User: Which surface of Si:dkey-33c12.4, from Percomorphaceae, does this minibinder cover?

Target: VIQLDEAFVNMGNRLAASGQYEKAVKCFTEAIKFNPKEFKLFGNRSLCFERLQQYESALTDADVALSMEPNWIKGLFRKGKALCGLKRYYEASLIYKEVLRLESTKKTKV

Starting binder: MSDLSELSPEEKEELVEFFAKLLKQLSKIIKNSTDPKEKEDAEELYKIASEIIHILEPNYKEVV

Computed backbone of the complex, before any changes:
């Protein structure tokens, strides 16, 4: 089997689960090279950057993910967390307001 | 379509912990900061974060 992008994703997830975030970032970076349109990979890397307290990098990756999938709830939380780490609280409030707006419109779904 | 139900129980618990810490940090800013804009931003985020944490954990009890 030659699905290298899947192998890098699986390794990145295992490394992140064991707290080895720096190595996980490298794995997700390799996976992104093989599948640069998969928004979830940027979300995974953003999580790792946030855990490493590299909030600017976390924000950048969250923004990339959201540019591909604007309504992605996990992506919105990734961006909000990064903004909080940067102490950009007003911007974080805007992101979390968007989460609330999405949840509010969903509650009226029949 | 994205919604909060995409979150696993573990992900929800981690977010609740994150928001609980955030509310505590914001409370300190609201009380102690001498920068009016920082206080205003913290107050707004506190309000929004409180709404989110209660959606994630309906039984959450805020500590003031």
């Amino acid at each position: 089997v030659i699905q290298l992008d899947e192998a890098f994703v699986n390794m990145g997830n295992r490394l992140a689960a064991s707290g080895q975030y720096e190595k996980a970032v490298k794995c997700f970076t390799e996976a992104i090279k093989f599948n640069p349109k998969e928004f979830k990979l940027f979300g995974n890397r953003s999580l790792c950057f946030e855990r490493l307290q590299q909030y600017e990098s976390a924000l950048t990756d969250a923004d990339v993910a959201l540019s591909m999938e604007p309504n992605w709830i996990k992506g919105l939380f990734r961006k909000g967390k990064a903004l909080c780490g940067l102490k950009r609280y007003y911007e974080a409030s805007l992101i979390y307001k968007e989460v609330l707006r999405l949840e509010s419109t969903k509650k009226t779904k029949v | 379509m994205s919604d909060l139900s995409e979150l696993s129980p573990e992900e929800k618990e981690e977010l609740v912990e994150f928001f609980a810490k955030l509310l505590k940090q914001l409370s300190k800013i609201i009380k102690n900061s001498t920068d009016p804009k920082e206080k205003e931003d913290a107050e707004e985020l506190y309000k929004i974060a409180s709404e989110i944490i209660h959606i994630l954990e309906p039984n959450y009890k805020e500590v003031v």

Reply: A mostly helical face, where the target's Phe77, Cys84, Tyr89, Tyr96 and Leu100 offer nonpolar surface, bordered by its charged Arg51, Lys74 and Lys97. The binder covers it with two helices and an N-terminal loop. All structures and outcomes here are computed, not measured.

Edited residues belong to the binder, and their contact partners to the target. Each mutant is built on and compared with the incumbent, the best design so far.

User: What do Ser2→Gln, Asp3→Trp, Leu22→Tyr and Ile48→Trp do?

Reply: Ser2 hydrogen-bonds to Asn71's backbone, Asp3 pairs with Lys106, Leu22 touches Cys84, and Ile48 lies against Tyr96, Lys97 and Leu100. Computed binding drops sharply. No reliable pose emerges, perhaps because the added bulk crowds the interface.

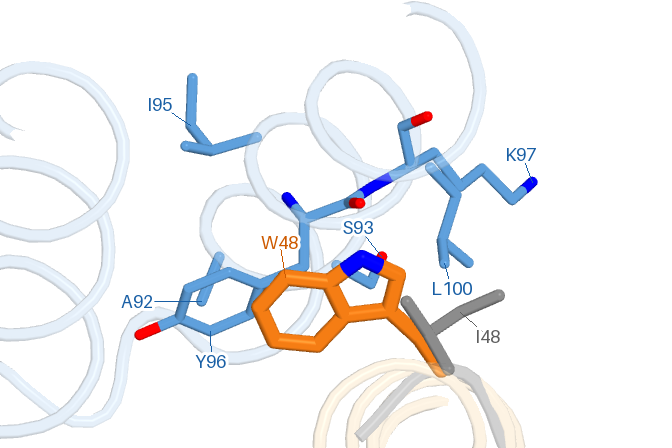
Ile48→Trp on the incumbent's pose near Tyr96 and Leu100, with old side chains gray, new ones orange and target residues blue. Throughout, dashed lines are the polar contacts of just the one model drawn; the text follows the consensus of the predictions, so the two can differ.

User: And Leu4→Ile, Glu6→Tyr and Phe18→Leu?

Reply: Leu4 rests on Phe77 and hydrogen-bonds through its backbone to Glu103, Glu6 grazes Ile73 and Lys74, and Phe18 covers Lys81 and Cys84. Predicted binding is far weaker. The placement becomes uncertain, possibly because two hydrophobic contacts are reshaped at once.

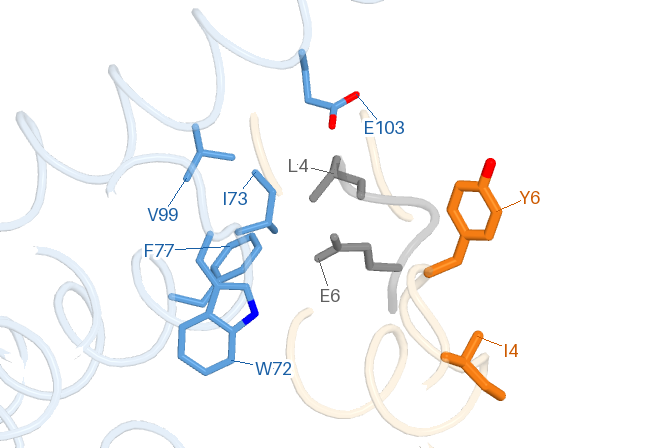
Leu4→Ile and Glu6→Tyr on the incumbent's pose, near Ile73, Phe77 and Glu103.

User: What about Leu4→Val, Glu11→Ser, Ile48→Trp and Ile52→Leu?

Reply: Besides the Leu4 and Ile48 contacts, these involve Glu11's salt bridge to Lys74 and Ile52's packing against Phe77, Tyr96 and Leu100. The set is computed to be highly unfavorable. No dependable pose remains; tryptophan at 48 is again a suspect, though never isolated.

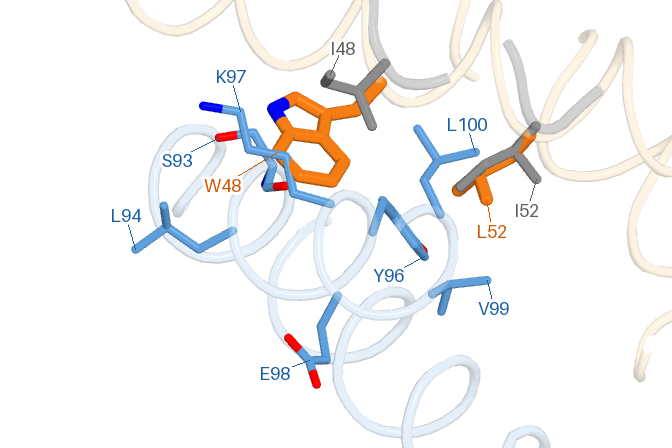
Ile48→Trp and Ile52→Leu on the incumbent's pose, near Tyr96 and Leu100.

User: Asp3→Lys, Phe19→Tyr and Glu51→Leu?

Reply: Asp3 pairs with Lys106, Phe19 contacts Phe77 and Tyr96, and Glu51 leans on Leu100. These edits are predicted to impair binding greatly. Tyr19 adds a hydrogen bond to Tyr96, but the binder's Phe18 loses Cys84 and its Ile48 loses Leu100. Lys3 also puts a like charge near Lys106, which may repel it.

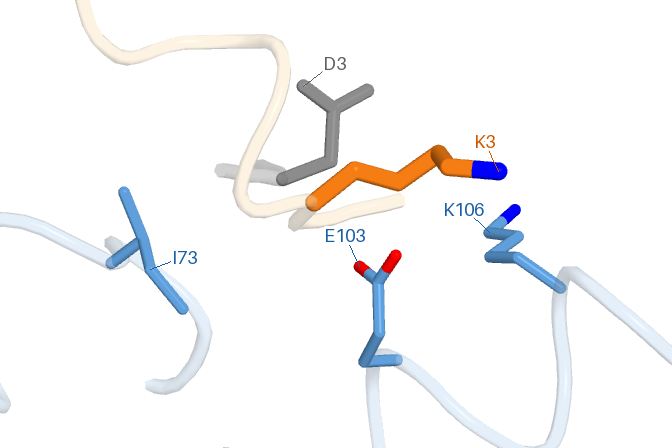
Asp3→Lys near Ile73, Glu103 and Lys106.

User: How do Asp3→Gly, Leu4→Ala and Leu45→Asn fare?

Reply: Asp3 and Leu4 hold the loop against the target, while Leu45 nestles among Tyr89, Ala92, Ser93 and Tyr96. Computed binding falls steeply. The binder finds no convincing position, plausibly because two leucines give up their hydrophobic packing.

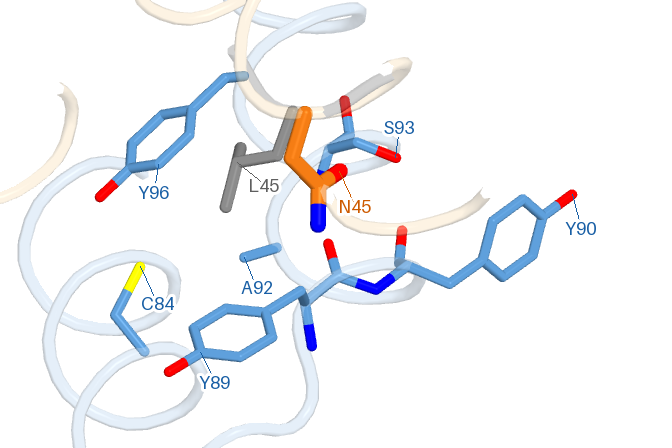
Leu45→Asn on the incumbent's pose, near Tyr89, Ala92 and Tyr96.

User: Glu6→Ala, Glu14→Leu and Phe18→Met?

Reply: Glu6 is peripheral, Glu14 bridges to the target's Arg51, and Phe18 covers Lys81 and Cys84. Predicted binding is weaker. Ala6 and Leu14 hold no lasting contact and Met18 only brushes Tyr96, so the lost charge pair and ring packing are likely costs.

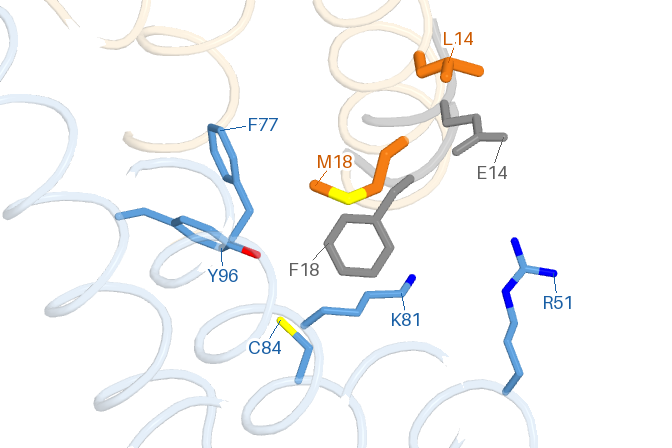
Phe18→Met and Glu14→Leu near the target's Arg51, Lys81 and Cys84.

User: What happens with Ser2→His, Asp3→Ser and Ile52→Leu?

Reply: Ser2 touches Asn71, Asp3 pairs with Lys106, and Ile52 meets Phe77, Tyr96 and Leu100. Computed binding goes up, and this mutant becomes the incumbent. His2 keeps Asn71 and adds a hydrogen bond to Glu69, which may outweigh Ser3's loss of the salt bridge. Leu52 retains Tyr96 and Leu100. No single edit can take the credit.

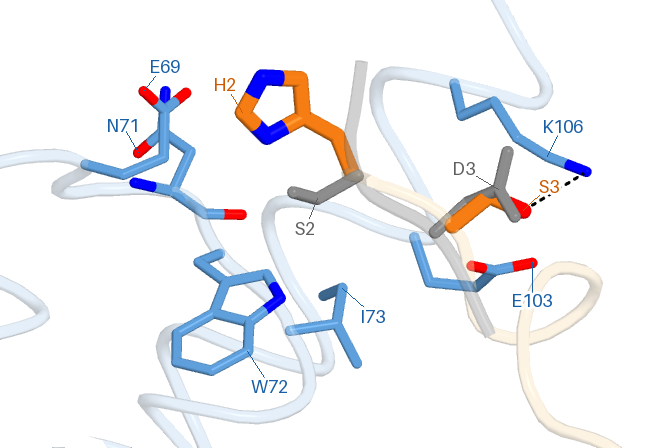
Ser2→His and Asp3→Ser near Glu69, Asn71 and Lys106.

User: Glu14→Leu, Leu26→Phe and Leu52→Gly?

Reply: Glu14 now bridges to the target's Arg51 and Lys81, Leu26 touches Tyr89, and Leu52 covers Tyr96 and Leu100. The combination is computed to be strongly unfavorable. The pose is unresolved; glycine removes a packing side chain and may loosen the second helix.

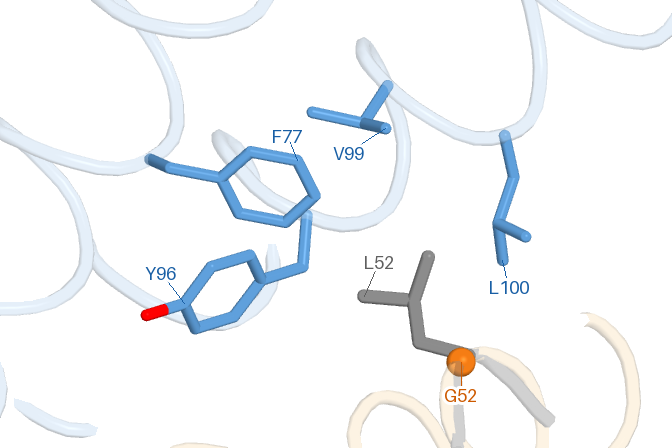
Leu52→Gly on the incumbent's pose, near Tyr96 and Leu100.

User: What of Phe18→Tyr, Ile29→Thr, Glu44→Ile and Leu52→Asn?

Reply: Phe18 covers Lys81 and Cys84, Ile29 touches Tyr89, Glu44 pairs with Lys97, and Leu52 meets Tyr96 and Leu100. Predicted binding is much weaker. The binder shifts, and Tyr18 hydrogen-bonds to Ser93 and Tyr89's backbone. That apparently cannot offset losing the Lys97 bridge and the packing of positions 29 and 52 against the target's tyrosines.

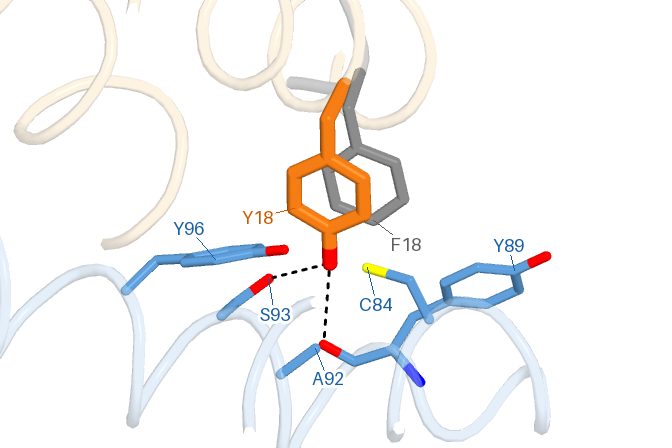
Phe18→Tyr near Cys84, Tyr89 and Ser93, with the old binder laid onto the new pose.

User: Glu14→Asp, Leu26→Gln and Glu51→Lys?

Reply: Glu14 pairs with the target's Arg51 and Lys81, Leu26 touches Tyr89, and Glu51 touches Leu100. Computed binding is essentially unchanged, so the incumbent stays. Asp14 keeps the arginine bridge, and Gln26 and Lys51 keep their partners, suggesting that those two positions tolerate varied chemistry.

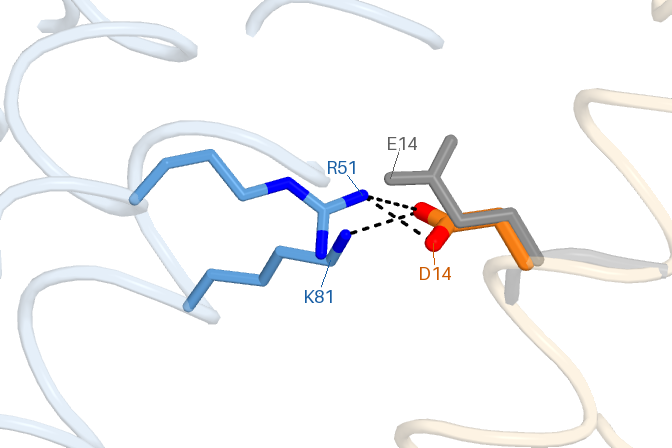
Glu14→Asp near the target's Arg51 and Lys81.

User: And Glu13→Gln, Thr34→Lys, Leu45→Val and Leu52→Ile?

Reply: Glu13 and Thr34 have no stable partners; Leu45 fills its site by Ala92, and Leu52 meets Tyr96 and Leu100. Computed binding goes down. Ile52 regains Phe77, but Val45 loses Ala92, so valine may be too short.

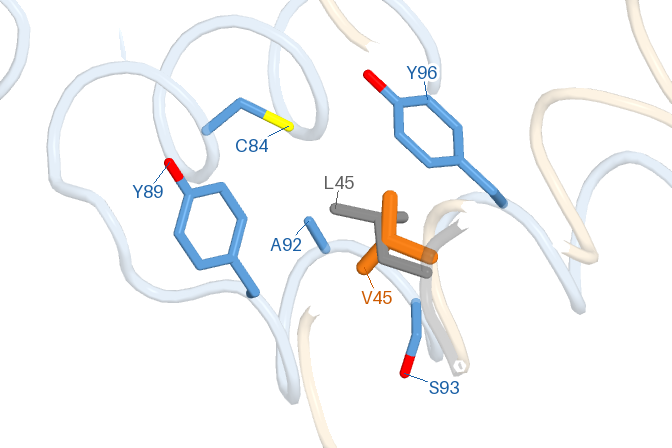
Leu45→Val near Tyr89, Ala92 and Tyr96.

User: How about Met1→Ser, Ser8→Thr, Leu26→Gln and Ile48→Ala?

Reply: Met1 touches Glu69, Ser8 has no regular partner, Leu26 meets Tyr89, and Ile48 lies against Ser93, Tyr96 and Lys97. The edits are predicted to improve binding, and all four enter the incumbent. Gln26 keeps Tyr89, Ser1 and Thr8 make no lasting contact, and Ala48 only skims the surface. The contacts don't explain the gain, though a smaller residue at 48 might let the helix settle better.

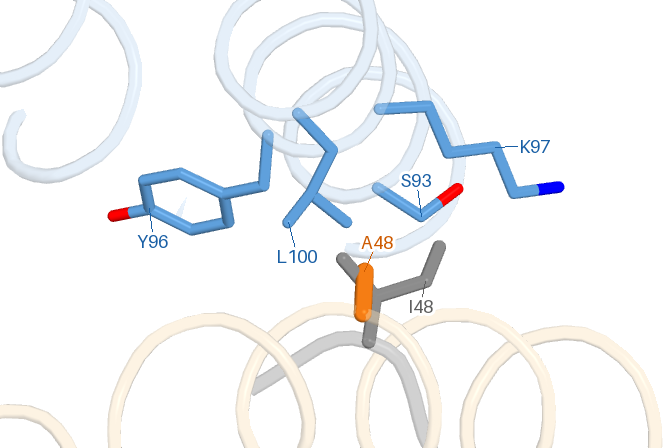
Ile48→Ala near Ser93, Tyr96 and Lys97.

User: Ser1→Lys, Leu45→Phe, Leu52→Ile and Ile55→Val?

Reply: Ser1 is free, Leu45 sits between Tyr89 and Tyr96, Leu52 now also touches Val99, and Ile55 grazes Leu100. Predicted binding weakens greatly. Phe45 additionally reaches Cys84 and Ile52 reaches Phe77, but the binder's Ile29 loses Tyr89. The ring may be too large for its site.

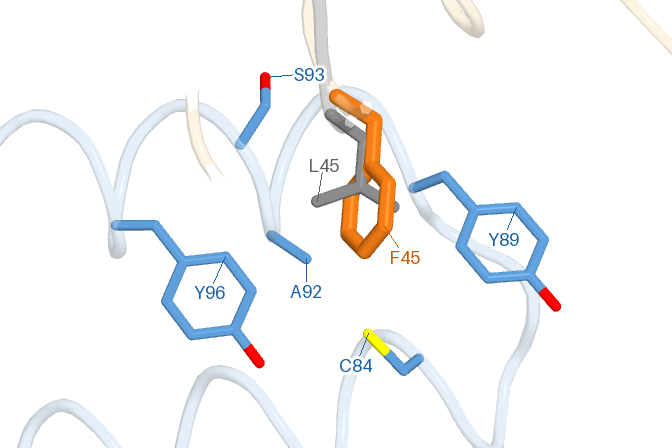
Leu45→Phe near Cys84, Tyr89 and Tyr96.

User: What follows from Glu14→Gln, Leu22→Met, Ala48→Ser and Leu52→Met?

Reply: Glu14 pairs with the target's Arg51, Leu22 touches Cys84, Ala48 skims Tyr96 and its neighbors, and Leu52 contacts Tyr96, Val99 and Leu100. A large drop in binding is computed. With no trustworthy pose the cause is unclear, although removing the charge at 14 again accompanies a loss.

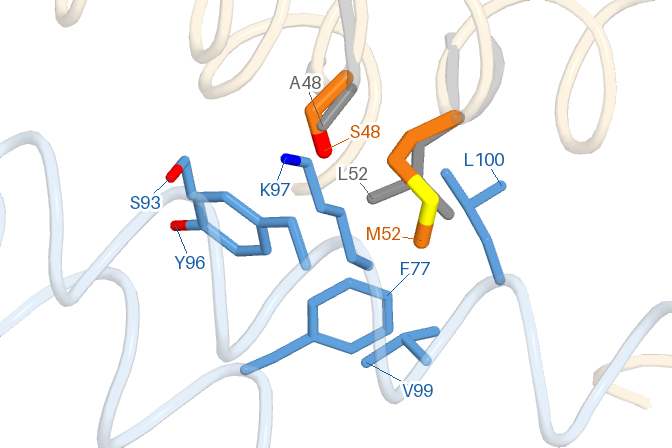
Leu52→Met and Ala48→Ser on the incumbent's pose, near Tyr96 and Leu100.

User: Gln26→Ile, Glu44→Ser, Leu45→Tyr and Glu51→Trp?

Reply: Gln26 touches Tyr89, Glu44 pairs with Lys97, Leu45 sits by Ala92, and Glu51 meets Leu100. Together they are predicted to impair binding severely. Ile26 and Trp51 keep their partners, but Ser44 offers only a hydrogen bond in place of the salt bridge. Tyr45 extends to Cys84, again suggesting excess bulk.

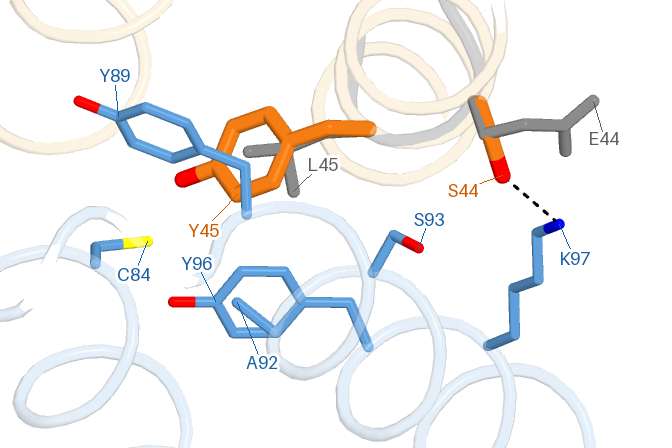
Leu45→Tyr and Glu44→Ser near Cys84, Tyr89 and Lys97.

User: And Leu22→Tyr, Gln26→Phe and Glu51→Val?

Reply: The old residues touch Cys84, Tyr89 and Leu100, respectively. Computed binding goes down a long way. Both new rings contact Tyr89, and the binder's Gln25 hydrogen-bonds to it, while its Ile29 loses contact. Crowding around that tyrosine is a plausible cause.

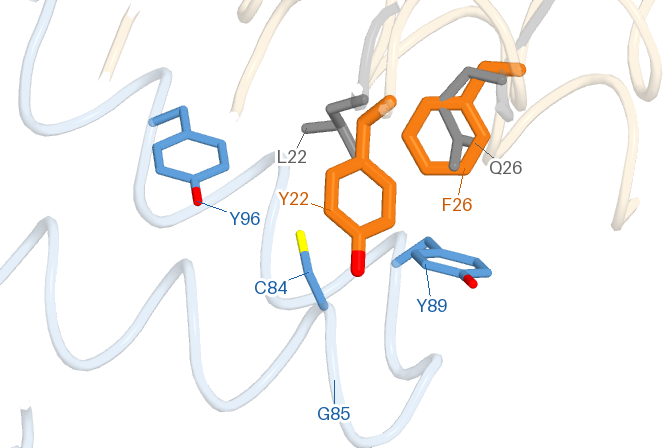
Leu22→Tyr and Gln26→Phe near Cys84 and Tyr89.

User: What about Glu11→Asp, Phe18→Tyr, Leu22→Ile and Glu51→Asp?

Reply: Glu11 pairs with Lys74, Phe18 covers Lys81 and Cys84, Leu22 touches Cys84, and Glu51 meets Leu100. Predicted binding stays about level, and the incumbent stands. Asp11, Ile22 and Asp51 keep their partners, while Tyr18 trades Cys84 for a hydrogen bond to Tyr96. Preserving charge and approximate size probably explains the tolerance.

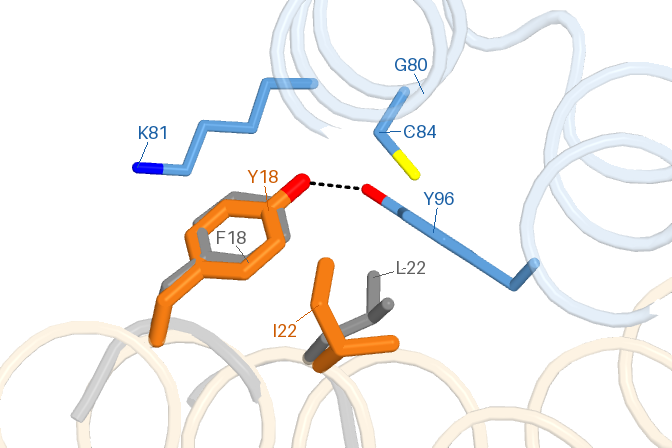
Phe18→Tyr and Leu22→Ile near Lys81, Cys84 and Tyr96.

User: Which design is best overall?

Reply: The one carrying Met1→Ser, Ser2→His, Asp3→Ser, Ser8→Thr, Leu26→Gln, Ile48→Ala and Ile52→Leu. Its interface is confidently modelled, and its predicted binding is stronger than the starting binder's.

Final binder: SHSLSELTPEEKEELVEFFAKLLKQQSKIIKNSTDPKEKEDAEELYKAASELIHILEPNYKEVV

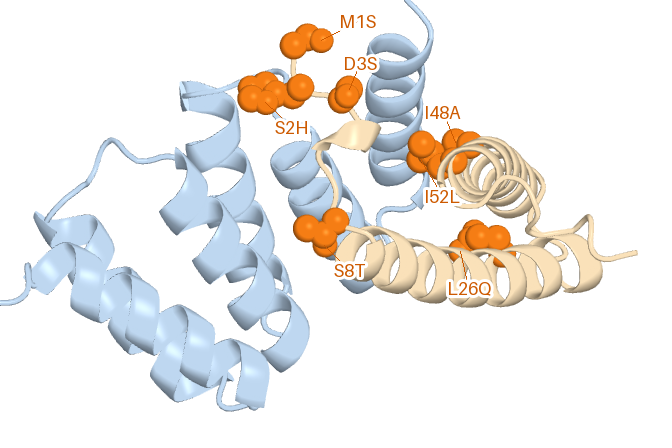
The final complex, with the target pale blue, the binder pale orange and side chains that differ from the start as orange spheres.

User: So what does this target want from a binder?

Reply: Since edits always come in groups, individual preferences are inferences. The predictions favor a closely fitted hydrophobic center: the binder's Leu4, Leu15 and Phe19 on Phe77, an aromatic ring at 18 against Lys81, a medium aliphatic residue at 22 on Cys84, Ile29 on Tyr89, Leu45 between Tyr89 and Tyr96, and Leu52 by Leu100.

Around it, they favor acidic residues at binder positions 11, 14 and 44, facing the target's Lys74, Arg51 and Lys97, with histidine at 2 near Glu69. Alanine suffices at 48, and positions 26 and 51 accept polar side chains.

They argue against aromatic bulk at 22, 26, 45 and 48, against shrinking the leucines at 4, 45 and 52, and against neutralizing those three acids.